# Side-chain swaps in a minibinder for a DUF4279 protein

The target is a DUF4279 domain-containing protein from Gammaproteobacteria.

Target sequence: MYCYDYRISLRVQHPTEAGAGIAARLDLEPAFSRDVGTGYRDRDGSLISGHAETRVVFVLERGKDGWLMDAWPALVDLLRARADVIGELLQEGASIGVRVGIFGKTAWAGFVLDQQLLRLLADLQLGFQVETYFPEPADTPGASDEVAGS

Starting binder: GRRRFRVDADDEGENPDLYERLRQNNIRAVDVDVDPDDVDDLTVTVNYLNDDGELEEAEVTHPYASRVGNRINVTFGEYLVRLDLDSGTARLVH

Backbone model:
Amino acid sequence: MYCYDYRISLRVQHPTEAGAGIAARLDLEPAFSRDVGTGYRDRDGSLISGHAETRVVFVLERGKDGWLMDAWPALVDLLRARADVIGELLQEGASIGVRVGIFGKTAWAGFVLDQQLLRLLADLQLGFQVETYFPEPADTPGASDEVAGS
Amino acid sequence: GRRRFRVDADDEGENPDLYERLRQNNIRAVDVDVDPDDVDDLTVTVNYLNDDGELEEAEVTHPYASRVGNRINVTFGEYLVRLDLDSGTARLVH
């Protein structure tokens, strides 16, 4: 049994609209937001000119000792309900993607992408990214092999 | 009992490009307060520079933690911080 902890998020990058506006249009609560034009200071204290785009992250789902496939139906429903807004944001030049984080408890974890989800992602022109965080060999007794994710 | 950890954006060690991701969002430090025996009992606070260049605090919404052994992975926003219960240290991973 390859149960694991996981997190699913939606990432939006937008050239002109602020994160609060994007969140309101999507009817989602942001976990992170940074507006286009916001400046920042580097390590030396120098002011770097403003960011070229807004970036917003929404946490859609979290699971403990579970399986990503069980989360797909809710993800599909959420994206379908927002399909018109997603299309509008894309027309405005946004880049939108689903990001999946897997927190492995053993040497491996897996999931199946069903046809319904794959078709929806393609129809909505959404990116899909998987990130994995497996325990180091020193963290688990007897573990010697690693499974690298990308 | 509860443990507290801190990641300082300027204490990057051998990972300057990684810690620059904190500074790019004006984050100067991240404070994590967690019960290691119940990691759902978790508070993450970011210390960031606002539009006027002044330091502010904000509690993160939707933080998430997963524990394996003596390590706790904590995610918030686009970041992942790893806590080491043995050493009492924290570092940015992602």

Every structure and binding effect described here is computed, not measured.

## The binder's loops

The first candidate swaps D to E at position 10, N to F at position 26 and P to D at position 63. Binder D10 grazes target R43, N26 hydrogen-bonds to target G39 and rests against Y40, and P63's backbone bonds to target R62. How would these swaps change the interaction?

Prediction: They would weaken it greatly. No reliable bound structure emerges, so the cause is unclear.

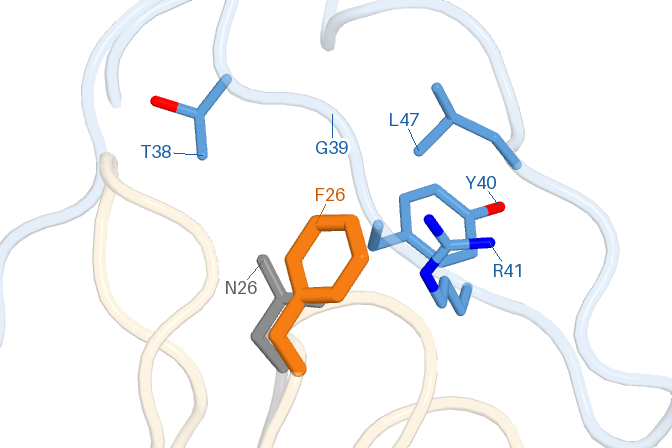
N to F at position 26, overlaid on the earlier pose near target G39 and Y40, with the old side chain gray, the new orange and target residues blue. Throughout, dashed lines are the polar contacts of just the one model drawn; the text counts only contacts that most of the models share.

Next come A to V at position 9, N to I at position 26 and E to R at position 78. Binder A9 has no steady partner, N26 meets target G39 and Y40, and E78 forms salt bridges with target R11, R55 and R99. What is the expected effect?

Prediction: Binding diminishes sharply, with no dependable pose. An arginine facing the target's arginines is plausibly repelled, though the other swaps may contribute.

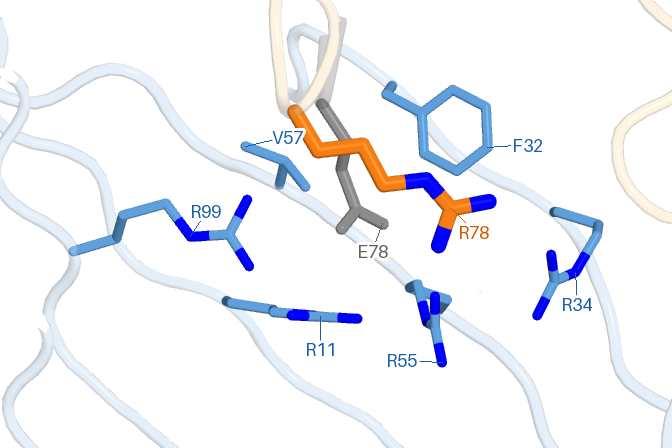
E to R at position 78, overlaid on the earlier pose near target R11, R55 and R99.

Another candidate pairs R to S at position 28, which brushes target R41, with E to L at position 78, facing that arginine cluster. Does it improve on the best design so far?

Prediction: No, binding declines steeply, and the binder's placement is uncertain. Both replacements for E78 remove its negative charge, suggesting that the acid matters.

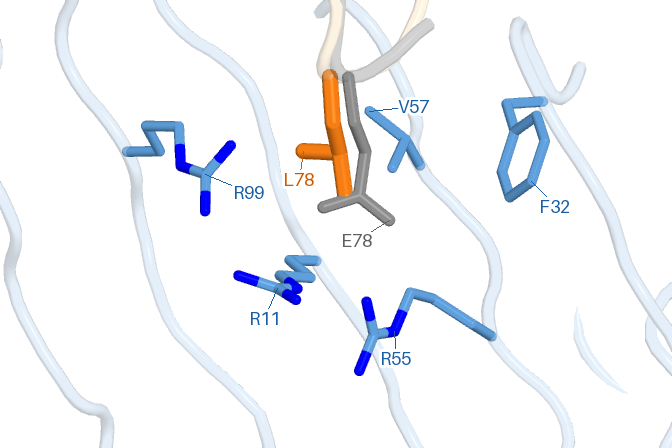
E to L at position 78, overlaid on the earlier pose near target R11, R55 and R99.

## The last strand and the helix

At the binder's end, H94 hydrogen-bonds to target E131 and leans on Y133. Does H to K at position 94 help, hurt or do nothing?

Prediction: It hurts badly, leaving no convincing complex. Lysine could in principle pair with target E131, so histidine's ring shape and bonding geometry probably matter more than charge.

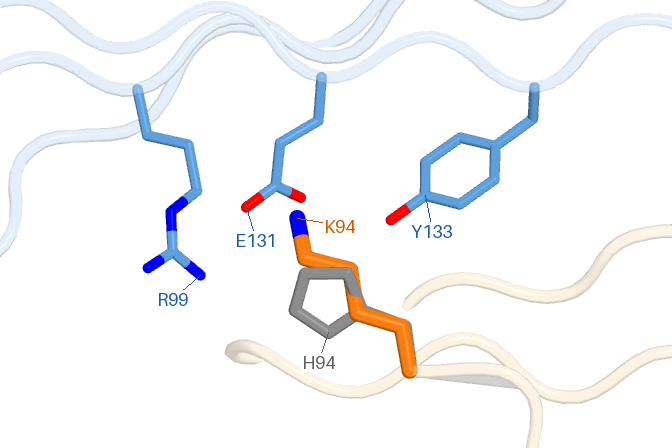
H to K at position 94, overlaid on the earlier pose near target R99, E131 and Y133.

Now take Q to E at position 24, N to G at position 26 and T to N at position 75. The binder's helical Q24 and nearby N26 lie against target Y40, while strand residue T75 bonds to target R7 and touches F103. Could this weaken the interaction?

Prediction: Yes, severely. No trustworthy pose remains. Glycine may give up packing on target Y40, but its effect is not isolated.

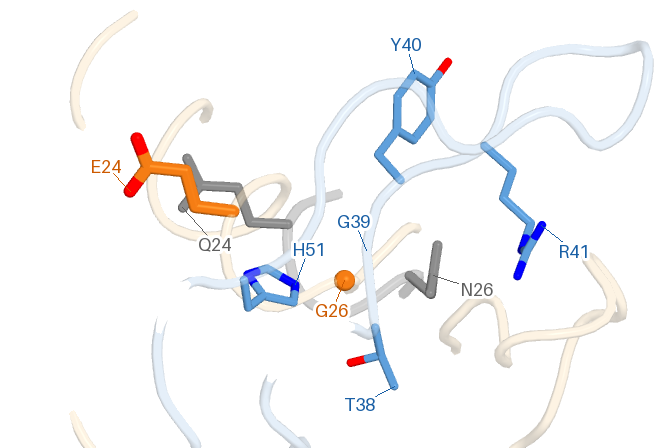
Q to E at position 24 and N to G at position 26, near target Y40 and H51.

## The central strands and their flanks

This candidate swaps S to K at position 66, R to D at position 71 and R to K at position 82. Binder S66 bonds to target D5 beside F103, while R71 and R82 pair with target D139 and E136. Is binding affected?

Prediction: It seems so, weakening drastically with no clear docking position. Lysine may crowd serine's site, and aspartate may repel the target's acids.

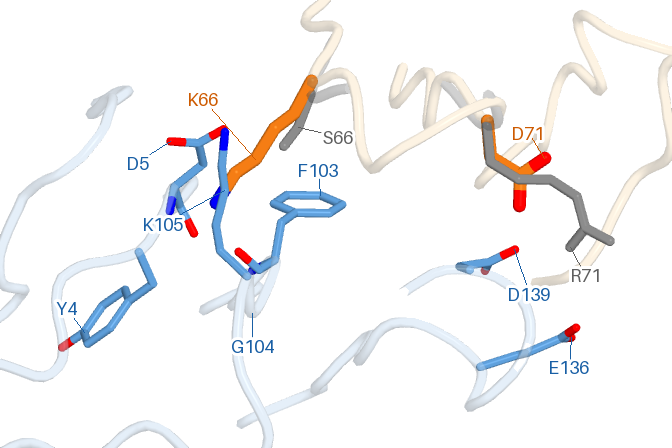
S to K at position 66 and R to D at position 71, overlaid on the earlier pose near target D5, F103 and D139.

Binder loop residue H62 touches target A31, V59 and R62, and S66 hydrogen-bonds to target D5. How would H to D at position 62 with S to A at position 66 change the interaction?

Prediction: They would weaken it greatly, leaving the complex unresolved. Losing serine's hydroxyl is one possible cause.

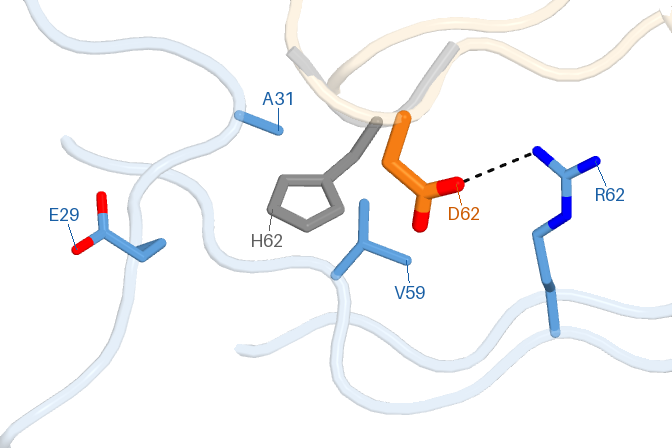
H to D at position 62, near target A31, V59 and R62.

The binder's helical R23 presses against the like-charged target R43, and its loop residue D40 pairs with target K64. What should we expect from R to A at position 23 with D to N at position 40?

Prediction: Much weaker binding, without a reliable pose. Neutralizing D40 may cost more than easing the repulsion gains.

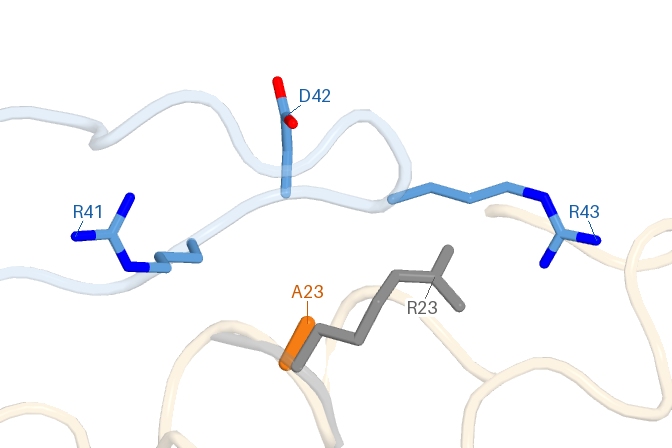
R to A at position 23, overlaid on the earlier pose near target R43.

On a binder strand, N73 sits against target F103. Does N to Y at position 73 improve on the best design so far?

Prediction: Yes, binding improves, and the swap is kept. Y73 touches both target F103 and Y133, while binder V68 trades target K105 for F103 and F134. A ring probably covers this aromatic patch better than a small amide does.

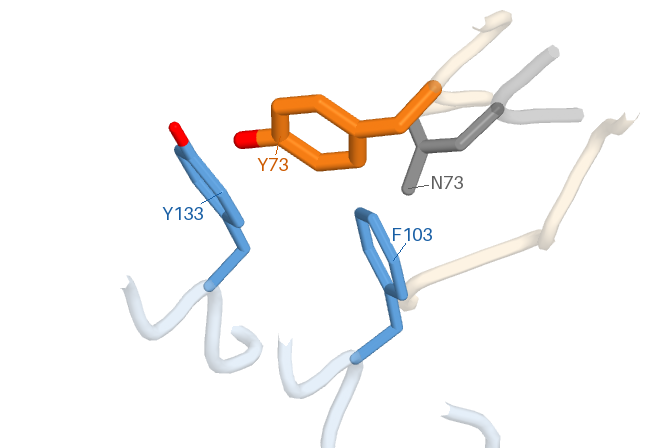
N to Y at position 73, near target F103 and Y133.

Binder R23 still lies near target R43, and T75 hydrogen-bonds to target R7. Is R to Q at position 23 with T to D at position 75 helpful, harmful or neutral?

Prediction: Helpful, and both carry forward. Q23 only skims target Y40 and R43, while D75 forms a salt bridge with target R7. Less repulsion, added attraction or both could explain the gain.

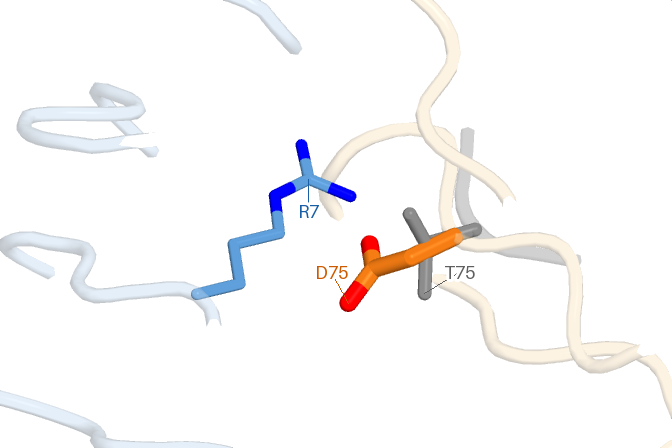
T to D at position 75, beside target R7.

## The rim and the region around target K64

Binder N50 and N70 only just reach target R41 and D139, respectively. Could N to Y at both positions 50 and 70 weaken the interaction?

Prediction: Yes, by a lot. Y50 still hardly meets target R41, Y70 rests on target P141, and binder N26 loses its packing on target Y40. These modest shifts do not explain so large a drop.

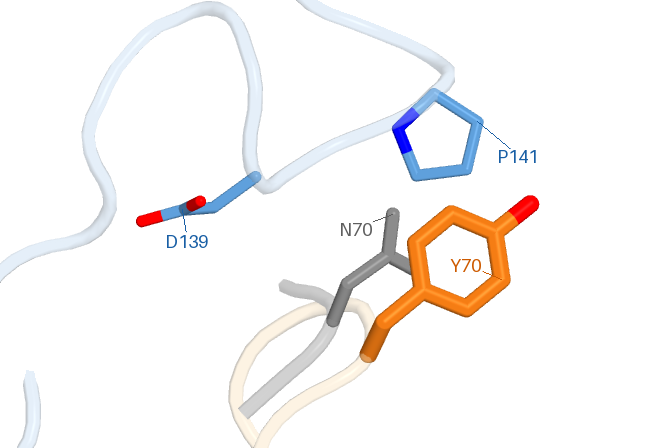
N to Y at position 70, near target D139 and P141.

The binder's helical R21 lies near target R55, and strand residue A65 bonds through its backbone to target K64. Does R to N at position 21 with A to Y at position 65 affect binding?

Prediction: It appears to weaken it sharply. N21 has no steady partner. Y65 leans on target K64, which loses its salt bridge to binder D40, and binder V68 slips off target F103 and F134. The ring's bulk may disturb its neighbors.

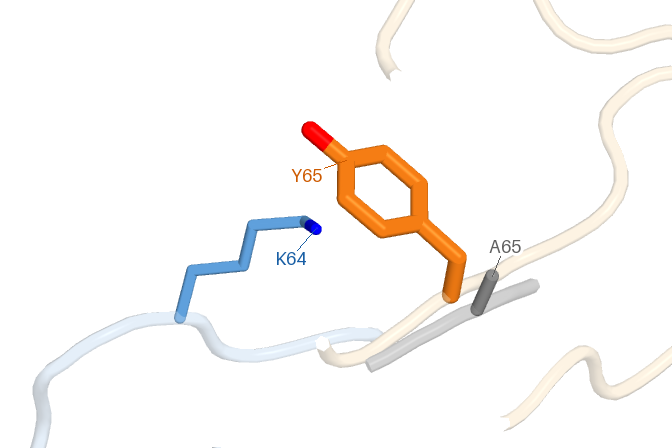
A to Y at position 65, beside target K64.

Binder R28 lightly touches target R41, and A65 holds its backbone bond to target K64. How would R to Y at position 28 with A to Q at position 65 change things?

Prediction: Binding would weaken. Y28 finds no lasting contact, while Q65 keeps the backbone bond. The contacts offer no clear reason.

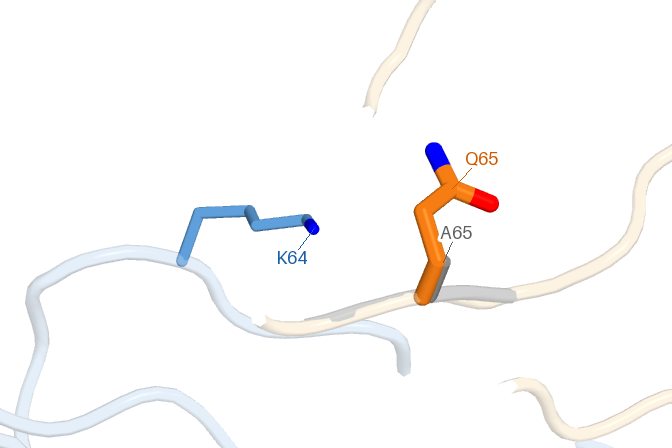
A to Q at position 65, beside target K64.

Now consider H to D at position 62, Y to W at position 64 and D to T at position 75. Binder H62's backbone bonds to target R62, Y64 lies against target R7, R62, K64 and F103, and D75 pairs with target R7. What is the expected effect?

Prediction: Stronger binding, and all three are kept. D62 adds a salt bridge to target R62. W64 gives up tyrosine's hydrogen bonds but spreads onto target D5 and Y6, while T75 simply touches target R7. The new charge pair or broader ring may outweigh the lost bridge. D62's presence here also casts suspicion on its earlier companion, alanine at position 66.

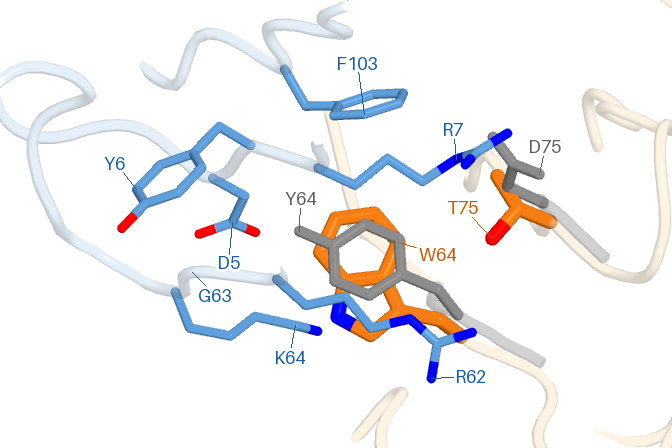
Y to W at position 64 and D to T at position 75, near target Y6, R7, R62 and F103.

Binder D40 and A65 both hold target K64, by salt bridge and backbone bond respectively. Does D to I at position 40 with A to L at position 65 beat the best design so far?

Prediction: No, binding declines. L65 keeps the backbone bond, but I40 makes no stable contact. The missing charge, leucine's bulk or both may be responsible.

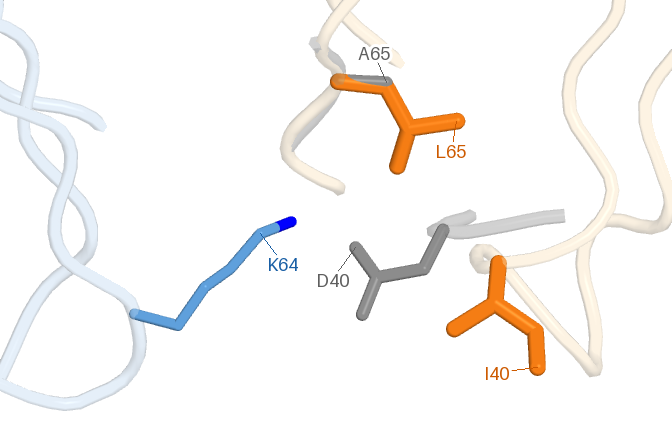
A to L at position 65 and D to I at position 40, beside target K64.

## What this target wants

The best design overall carries Q23, D62, W64 and Y73, and is predicted to bind far better than the start.

Final binder: GRRRFRVDADDEGENPDLYERLQQNNIRAVDVDVDPDDVDDLTVTVNYLNDDGELEEAEVTDPWASRVGNRIYVTFGEYLVRLDLDSGTARLVH

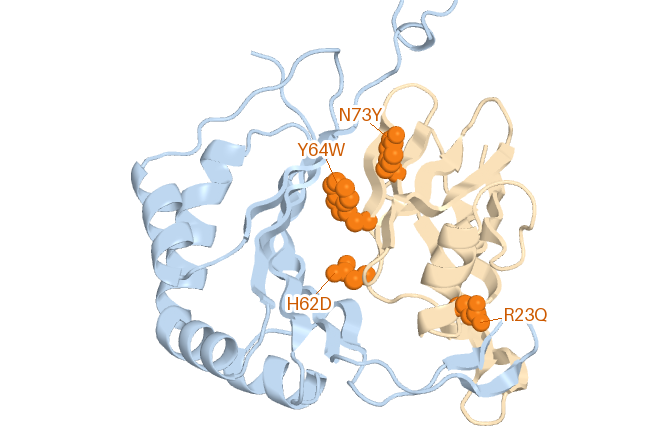
The final complex, with the target pale blue, the binder pale orange and side chains that differ from the start as orange spheres.

The predictions favor aromatic side chains around target F103 and Y133. Tyrosine at binder position 73 has the cleanest support, along with histidine over lysine at 94, while tryptophan at 64 gains only in company. They also favor acids at binder positions 40, 62 and 78, facing target K64, R62 and R55.

More tentatively, they favor keeping binder Q24 and N26 against target Y40, a small alanine at 65 and serine's hydroxyl at 66. Position 75 accepts threonine or aspartate, and neutral glutamine appears to suit 23. The changes to avoid, judging mostly from grouped swaps, are removing the acids at 40 and 78, reversing the charge at 71, and adding bulk at 65, 66 or the rim positions 50 and 70.